# Mutating an antibody against the small subunit of exodeoxyribonuclease 7

The starting design was an antibody Fv set against a mostly helical target, the exodeoxyribonuclease 7 small subunit from Erysipelotrichaceae.

Target sequence: MENKMTFRERMNRLDTVVNQLERNEVELEDAIDLLKEALTIVKSCDEQLQGFEAQVAQLIGDEGEAEHE

Starting design: VH: QVQLQQPGTELVKPGASVKLSCKASGYTFTSSDMHWVKQRPGQGLEWIGHINAGSGDTNYNEKFKRMATLTVDKSSSTAYMQLSSLTSEDSAVYYCARSLVPGSVLLKYWGQGTSVTVSS VL: EIQMTQTTSSLSASLGDRVTISCRASQDLDGNLNWYQQKPDGTVKLLIYYADNLASGVPSRFSGSGSGTDYSLTISNLEQEDIATYFCQQVLSTPWTFGGGTKLEIK

Predicted starting complex, target first:
């Protein structure tokens, strides 16, 4: 039974972090840590999207033709 | 400089309530969550919950939901945790800790803790 | 609720040593793990977030590693100021939970 954050949960956390950075309400050292947190969340989202892309490719993988590369 | 100021000690009788304070300075109080953490002597840390200092929205560990109430006073930049119906098992140090922004999991700034002793 | 285990409750080491503190979760955390330092006077400081990110202002001799259920904190050149108790914390889902702590002493 997996207990990983969903894509929506990750995006919600990212949106909160980004919005606070845009308000310029944090000191420089804290902004650096927030940026690193945001980048970590983006990386996790990218990994989930790559997994989703593989699932979609498998679903439409009934190809009788070679697609471009 | 960010500071979270907590009183050092509280002595409380069983069955009573106590309201613990955490006075924040050095940042925009309403732009982050305030978290509360319990540490019993010789034991680990337990997360109690947090409050968004801007909206007042709360999220509680179910274990503490019936005894802990989180509030804020924006005008004094102070977060409060009220603990009710105290027993000897509630004797602990209680920390406040600030996240950097709402929703962040980074508890970067901590108060020094309030030692609560429950005895008859 | 996710259980966090730090099997070693106490550890002694010499100045200059490389020390590794372990933390195990009851389920895959996907890197959602932080490390904290608690000094003897009770002062708490965030060291590492998301398994391997060094918090600003933390000395570079601290590092974090691990994935899945197994995580580690490493101090590569132990200094006197590193006398403290170290806690891991999962931040994957609420309630957030902490390990029991590992007390580090300098012999």
């Amino acid at each position: 039974m997996e207990n990983k954050m969903t894509f929506r949960e990750r995006m919600n956390r990212l949106d909160t972090v980004v919005n606070q950075l845009e308000r310029n309400e944090v000191e420089l050292e804290d902004a650096i840590d927030l940026l690193k947190e945001a980048l970590t969340i983006v990386k996790s989202c990218d990994e989930q999207l790559q997994g989703f892309e593989a699932q979609v490719a498998q679903l439409i993988g009934d190809e009788g033709e070679a697609e471009h590369e | 400089q960010v500071q979270l100021q907590q009183p050092g000690t509280e002595l409380v009788k069983p069955g009573a309530s106590v309201k613990l304070s955490c006075k924040a300075s050095g940042y925009t109080f309403t732009s982050s969550d305030m978290h509360w953490v319990k540490q019993r002597p010789g034991q680990g840390l337990e997360w109690i919950g947090h409050i968004n200092a801007g909206s007042g929205d709360t999220n509680y560990n179910e274990k503490f939901k019936r005894m802990a109430t989180l509030t804020v006073d924006k005008s004094s930049s102070t977060a409060y945790m009220q603990l009710s119906s105290l027993t000897s098992e509630d004797s602990a140090v209680y920390y406040c800790a600030r996240s950097l922004v709402p929703g962040s999991v980074l508890l970067k700034y901590w108060g020094q803790g309030t030692s609560v002793t429950v005895s008859s | 609720e996710i259980q966090m285990t730090q099997t070693t409750s106490s550890l002694s080491a010499s100045l200059g040593d490389r020390v590794t503190i372990s933390c195990r979760a009851s389920q895959d955390l996907d890197g959602n793990l932080n490390w904290y330092q608690q000094k003897p006077d009770g002062t708490v400081k965030l060291l590492i977030y998301y398994a391997d990110n060094l918090a600003s202002g933390v000395p570079s001799r601290f590092s974090g590693s691990g994935s899945g259920t197994d995580y580690s904190l490493t101090i590569s050149n132990l200094e006197q100021e590193d006398i403290a108790t170290y806690f891991c914390q999962q931040v994957l889902s609420t309630p957030w939970t902490f390990g029991g702590g590992t007390k580090l002493e300098i012999k």

The structures and effects described here are computed predictions, unverified by experiment. Antibody residues carry H: or L: for the heavy or light chain, numbered sequentially along each, and target residues have no prefix.

CDR-H3 lay across the target's helices. H:Leu100 and H:Val101 met a greasy patch around Leu34, H:Ser104 and H:Val105 hydrogen-bonded to Glu37, and H:Lys108 paired with Asp30 and Asp33. Alongside, L:Tyr49, L:Tyr50 and L:Ser56 followed the helix from Glu29 to Thr40, while acidic residues in CDR-L1 reached Lys4 and Arg10.

Each variant was built on the template, meaning the best design so far, and compared with it.

## 1. L:N32R and L:Y50N

Let's talk about L:N32R with L:Y50N. The pair was predicted to hurt binding. The variant could not be placed reliably, so its contacts are unknown. L:Tyr50 had hydrogen-bonded to Arg13 and Glu37 and rested against Thr40, a reach asparagine probably lacks. L:Asn32 had no steady partner, and arginine there may have been repelled by Arg10 and Arg13.

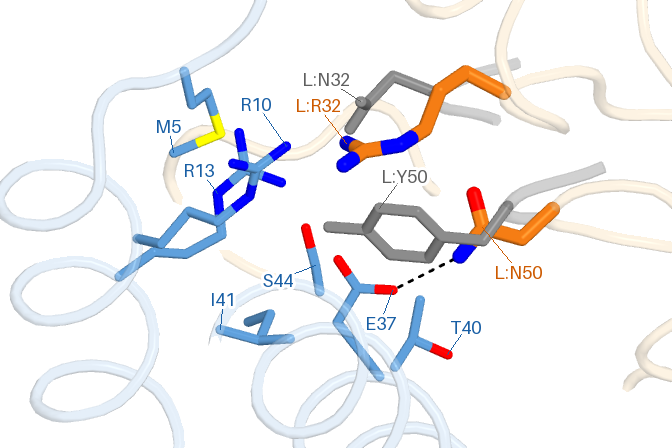
L:Y50N and L:N32R near Arg10, Arg13, Glu37 and Thr40, with old side chains in gray, new ones in orange and target residues in blue. Here and below, any dashes link polar atoms that lie close in one sampled model; a bond that most other predictions lack is treated as absent in the text.

## 2. H:L100T and L:S56T

Following H:L100T and L:S56T, the target was predicted to be bound about as well as by the template, which stayed. H:Thr100 kept Leu34 and traded Asp30 for Val26. L:Thr56 lost serine's hydrogen bond to the Glu29 backbone but still bonded to Asp33. Threonine, with both a methyl and a hydroxyl, apparently covered enough of each job.

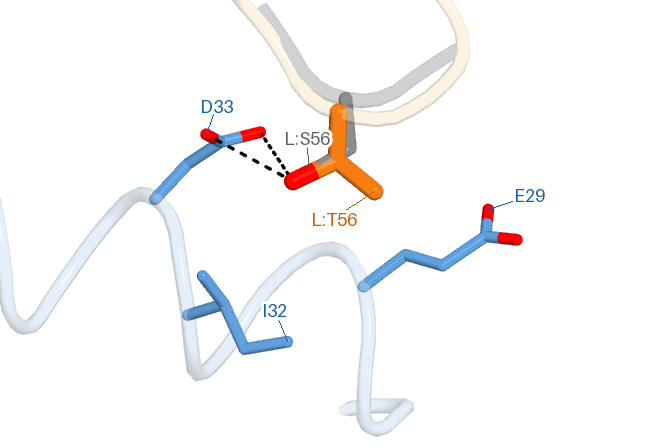
L:S56T beside Glu29, Ile32 and Asp33.

## 3. H:P102A

After H:P102A, the binder showed a predicted gain in affinity and became the template. Proline had only grazed Thr16, and alanine merely brushed Thr16 and Gln20. The new contacts formed around Arg13, which now touched H:Val105 and hydrogen-bonded to L:Asn32 and the L:Val91 backbone. Removing proline's rigid ring may have let CDR-H3 settle more comfortably.

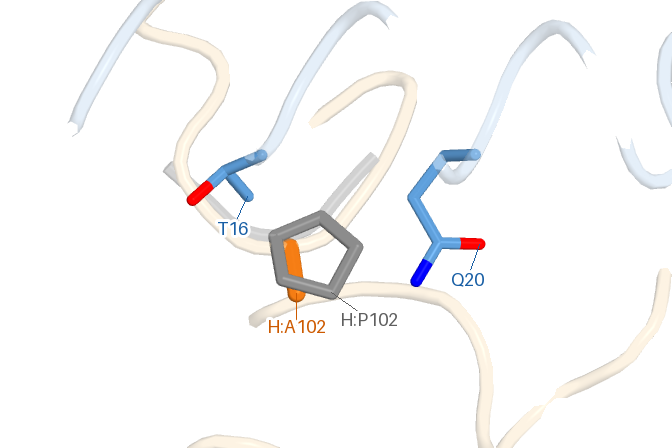
H:P102A beside Thr16 and Gln20.

## 4. L:Y49K and L:L92D

As a variant of the template, L:Y49K with L:L92D was a far weaker predicted binder, with no dependable placement. Framework residue L:Tyr49 had hydrogen-bonded to Asp33 and lain against Lys36, while L:Leu92 in CDR-L3 had touched Lys4 and Met5. Both mutations put charges where a ring or greasy side chain had covered the target, and either could have been responsible.

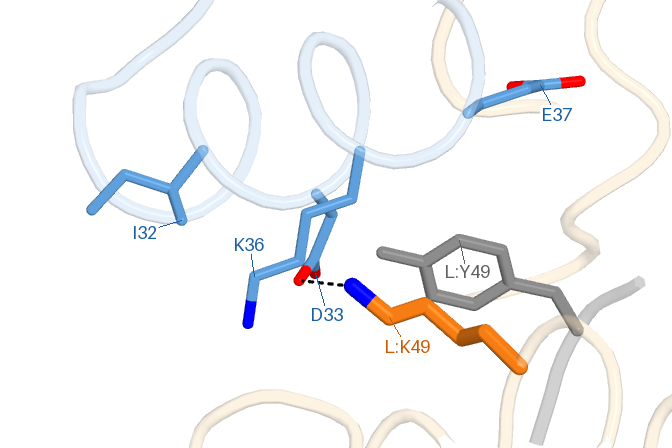
L:Y49K near Asp33, Lys36 and Glu37.

## 5. H:V101T and H:S104L

Next came H:V101T with H:S104L, which was predicted to hurt binding. No convincing complex emerged. H:Val101 had nestled among Val17, Gln20 and Leu34, and H:Ser104 had hydrogen-bonded to Glu37. The pair plausibly got the chemistry backwards, bringing a hydroxyl to a greasy patch and a hydrocarbon to a carboxylate.

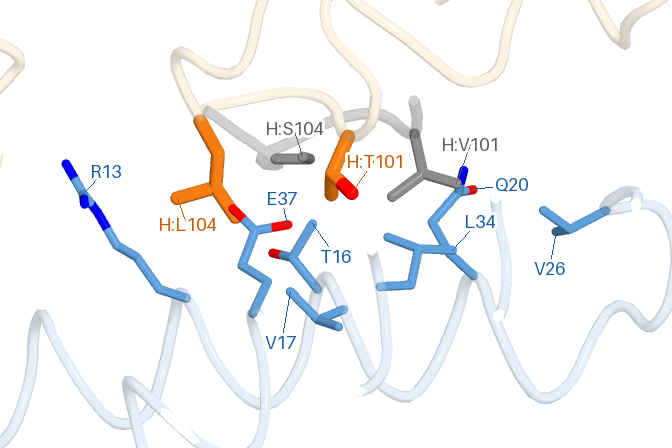
H:V101T and H:S104L among Val17, Gln20, Leu34 and Glu37.

## 6. H:G103W and L:N53Y

Following H:G103W and L:N53Y, predicted binding was far worse than the template's, and the antibody's position became uncertain. H:Gly103 had skimmed Arg13 and Thr16, where tryptophan may not fit or may distort the loop. L:Asn53 had touched Lys36 and hydrogen-bonded to Thr40, a short link that tyrosine would struggle to reproduce.

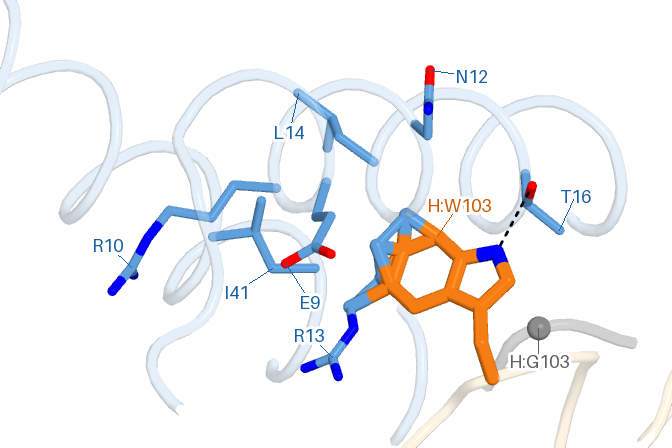
H:G103W near Arg10, Arg13 and Thr16.

## 7. L:Y50F and L:L54E

After L:Y50F and L:L54E, the binder showed a predicted loss in affinity. L:Phe50 still leaned on Glu37 and Thr40 but, lacking a hydroxyl, no longer hydrogen-bonded to Arg13 or Glu37. Position 54 lost its backbone bond to Lys36, and the glutamate formed no salt bridge in return. L:Asn53 also let go of Lys36 and Thr40, suggesting that CDR-L2 loosened more broadly.

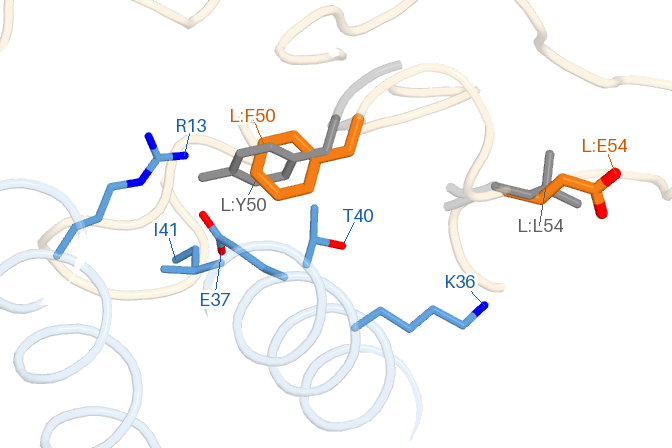
L:Y50F and L:L54E near Arg13, Lys36, Glu37 and Thr40.

## 8. H:V105I

As a variant of the template, H:V105I was a weaker predicted binder. Isoleucine kept the backbone bond to Glu37 but lost valine's contact with Arg13. The bonds from L:Tyr50 to Glu37 and L:Asn53 to Thr40 also disappeared. One extra carbon seems to have disturbed the neighbours, pointing to a snug site.

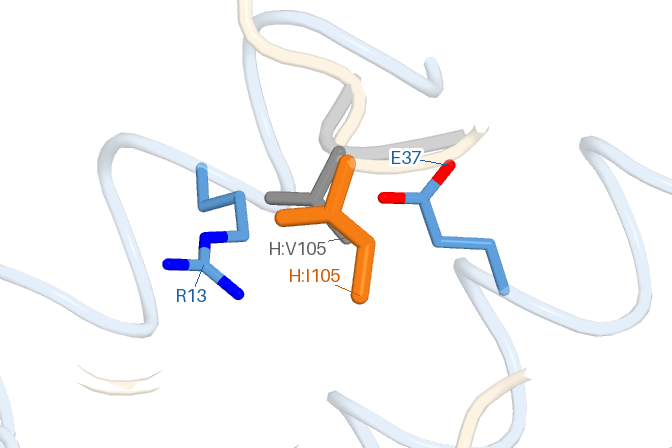
H:V105I with Arg13 and Glu37.

## 9. H:L100I and L:Y50K

Now consider H:L100I with L:Y50K. This pair was predicted to hurt binding badly, and no reliable arrangement was found. H:Leu100 had lain against Asp30 and Leu34, though threonine had been tolerated there. Suspicion therefore leans toward L:Lys50, which gave up tyrosine's ring and brought positive charge toward Arg13, but neither mutation was tested alone.

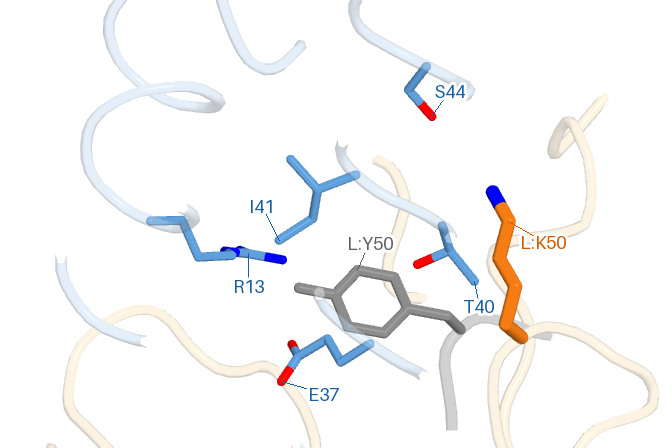
L:Y50K near Arg13, Glu37 and Thr40.

## 10. L:D30Q and L:S56D

Following L:D30Q and L:S56D, predicted binding was about level with the template, which was kept. L:Gln30 replaced a salt bridge to Arg10 with a hydrogen bond and lost touch with Lys4, but it also removed a negative charge near Glu47. L:Asp56 still touched Glu29 and bonded to Asp33 only through its backbone. The gains and losses may have cancelled.

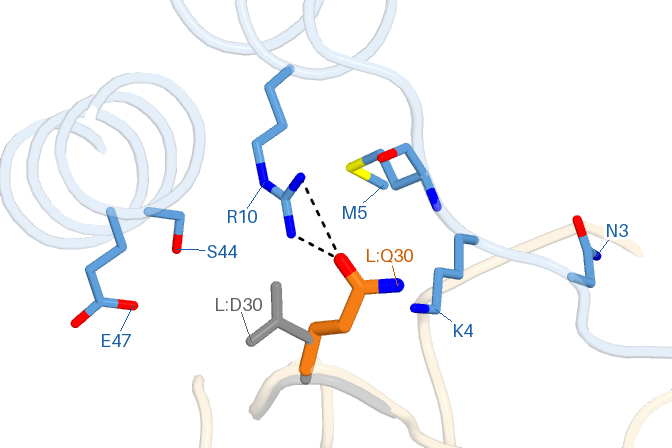
L:D30Q near Lys4, Arg10 and Glu47.

## 11. H:V105D and L:L54T

After H:V105D and L:L54T, the binder showed a drop in predicted affinity. L:Thr54 preserved the backbone bond to Lys36. H:Asp105 gained a salt bridge to Arg13 but sat close to the like-charged Glu37, and Arg13 lost its bonds to L:Asn32 and L:Val91. The new bridge probably cost more than it returned.

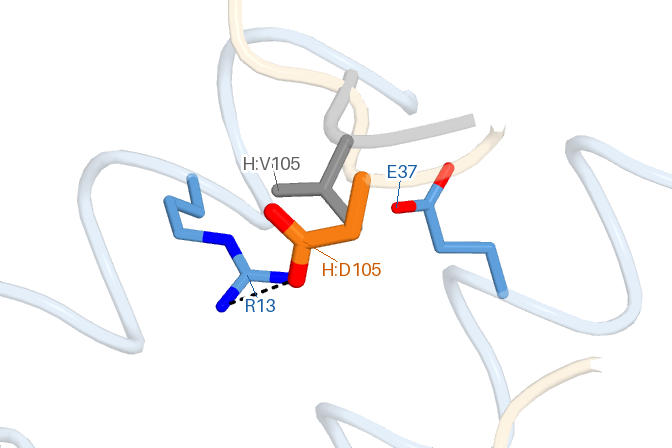
H:V105D with Arg13 and Glu37.

## 12. H:T28S and H:K108R

As a variant of the template, H:T28S with H:K108R was predicted to bind about equally well and was not carried forward. Position 28 remained peripheral, brushing Asn24 instead of Glu25. H:Arg108 made the same salt bridges to Asp30 and Asp33 as lysine, so either positive side chain seemed to serve.

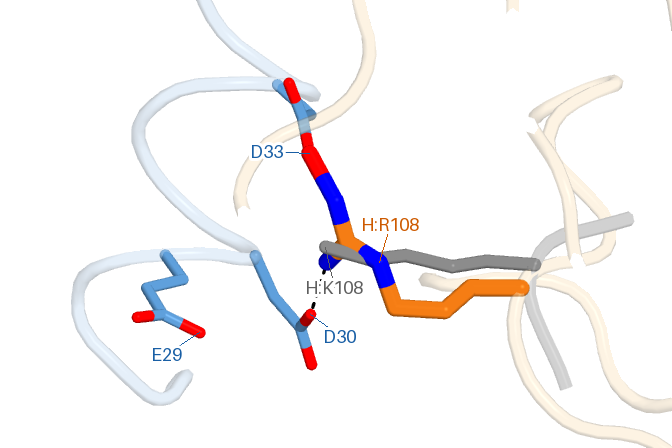
H:K108R near Glu29, Asp30 and Asp33.

## 13. H:L100F and H:G103I

Let's turn to H:L100F with H:G103I, which was predicted to hurt binding severely. The model could not settle on a placement. Phenylalanine added bulk where leucine had met Asp30 and Leu34, and isoleucine added it where glycine had skimmed Arg13 and Thr16. Crowding is a plausible cause, as in variant 6.

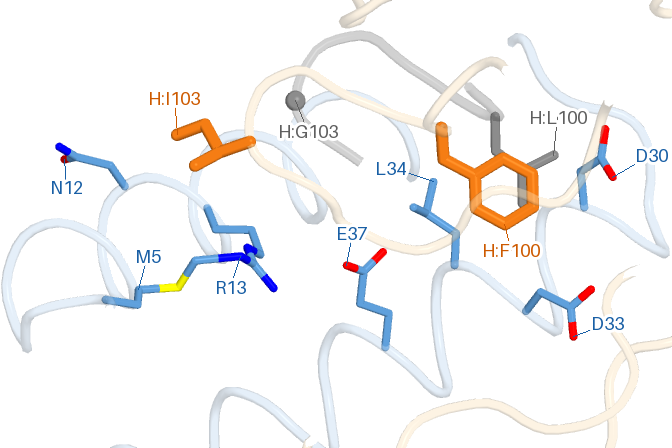
H:L100F and H:G103I near Arg13, Asp30, Asp33 and Leu34.

## 14. H:S31Q and L:N32D

Following H:S31Q and L:N32D, the target was predicted to be bound better, and this variant became the template. H:Ser31 had only grazed Gln20, whereas the longer glutamine rested against Asn24. L:Asp32 turned a hydrogen bond with Arg13 into salt bridges with both Arg10 and Arg13. That charge match fits the poor showing of arginine in variant 1, though either mutation here could have contributed.

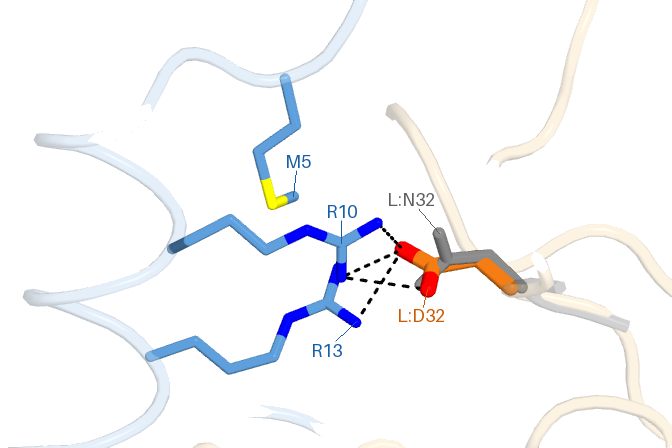
L:N32D near Met5, Arg10 and Arg13.

## 15. H:L106Q and L:L29Y

After H:L106Q and L:L29Y, the binder showed a predicted gain in affinity and took over as the template. H:Leu106 had simply lain against Asp33 and Glu37. Glutamine, whose amide suits such polar surroundings, hydrogen-bonded to Glu37 and the Asp33 backbone.

L:Leu29 had hardly reached Arg10, while L:Tyr29 met Asn3, as now did L:Ile2, L:Gln27 and L:Asp28. H:Val105 lost Arg13, so that contact was apparently dispensable. The credit cannot be divided between the mutations.

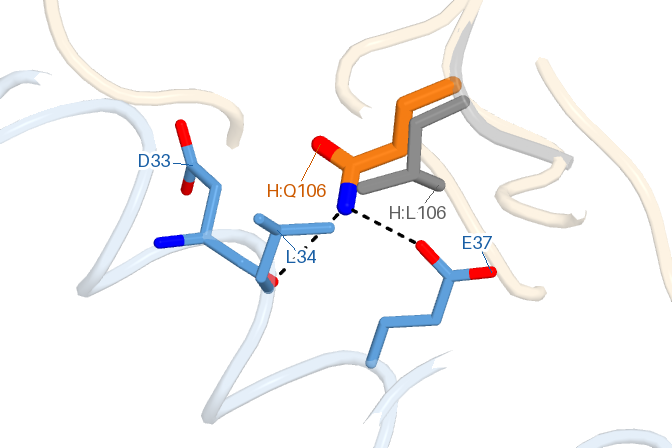
H:L106Q beside Asp33, Leu34 and Glu37.

## 16. L:Y49A and L:N53D

As a variant of the template, L:Y49A with L:N53D was a weaker predicted binder. L:Asp53 kept the hydrogen bond to Thr40, but L:Ala49 retained none of tyrosine's hold on Asp33, Lys36 and Glu37. Despite some new contacts nearby, the missing tyrosine is the likelier cause.

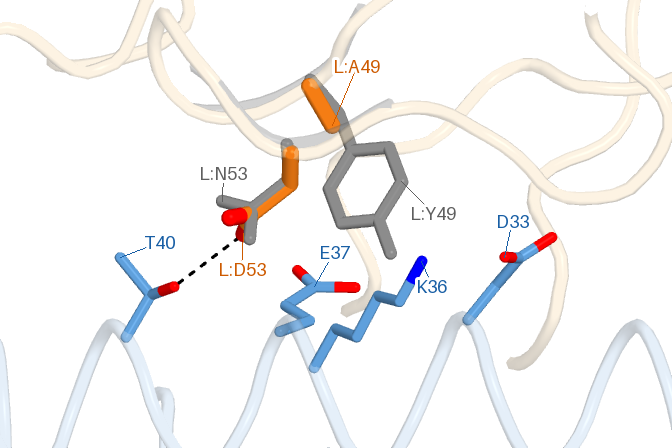
L:Y49A and L:N53D near Asp33, Lys36, Glu37 and Thr40.

## 17. H:G103N and L:D30V

Let's talk about H:G103N with L:D30V. The pair was predicted to hurt binding. H:Asn103 gained a hydrogen bond to Thr16 that glycine had lacked. However, L:Val30 gave up aspartate's salt bridges to Lys4 and Arg10 and its bonds to the Asn3 and Met5 backbone. L:Asp28 and L:Tyr29 also released Asn3. Since glutamine had been tolerated on an earlier template, position 30 may need polarity more than charge.

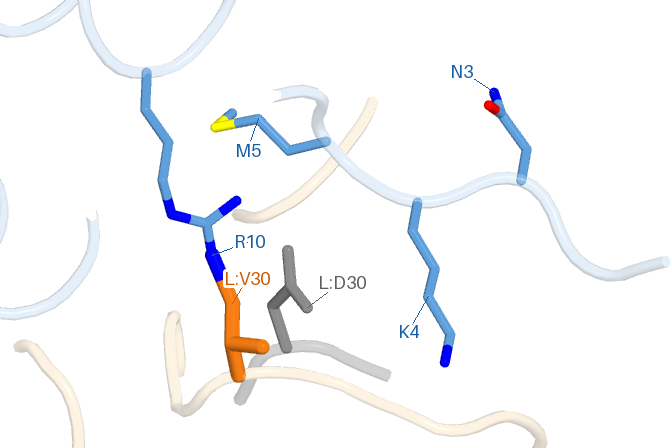
L:D30V near Asn3, Lys4, Met5 and Arg10.

## What this target wants

The best design was variant 15, carrying H:S31Q, H:P102A, H:L106Q, L:L29Y and L:N32D. It was predicted to bind far better than the starting design, with moderate confidence in the modelled interface.

Final design: VH: QVQLQQPGTELVKPGASVKLSCKASGYTFTQSDMHWVKQRPGQGLEWIGHINAGSGDTNYNEKFKRMATLTVDKSSSTAYMQLSSLTSEDSAVYYCARSLVAGSVQLKYWGQGTSVTVSS VL: EIQMTQTTSSLSASLGDRVTISCRASQDYDGDLNWYQQKPDGTVKLLIYYADNLASGVPSRFSGSGSGTDYSLTISNLEQEDIATYFCQQVLSTPWTFGGGTKLEIK

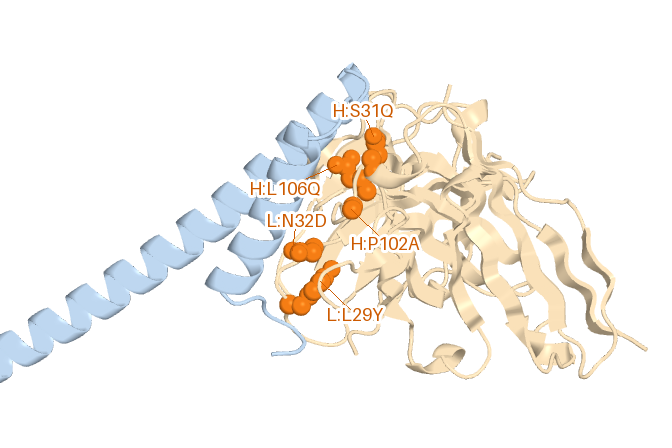
The final complex, with the target in pale blue, the binder in pale orange and side chains that differ from the start as orange spheres.

Most mutations came in pairs, so many individual preferences remain inferences. Along the helix bearing Asp30, Asp33 and Glu37, the predictions favor tyrosines at L:49 and L:50, hydrogen-bonding side chains at H:104 and H:106, and lysine or arginine at H:108. Near Leu34, they favor modestly sized side chains, with leucine or threonine at H:100 and valine at H:101. The rest of that loop did best compact, with Ala102, Gly103 and Val105 on the heavy chain.

Facing Arg10 and Arg13, the predictions favor aspartate at L:32 and a polar residue at L:30. Tyrosine at L:29 and glutamine at H:31 may add useful reach at the edges, while L:56 appears forgiving.

They weigh against bulk in CDR-H3, replacing either central tyrosine, positive charge beside the target's arginines, and negative charge at H:105, where reaching Arg13 also meant approaching Glu37.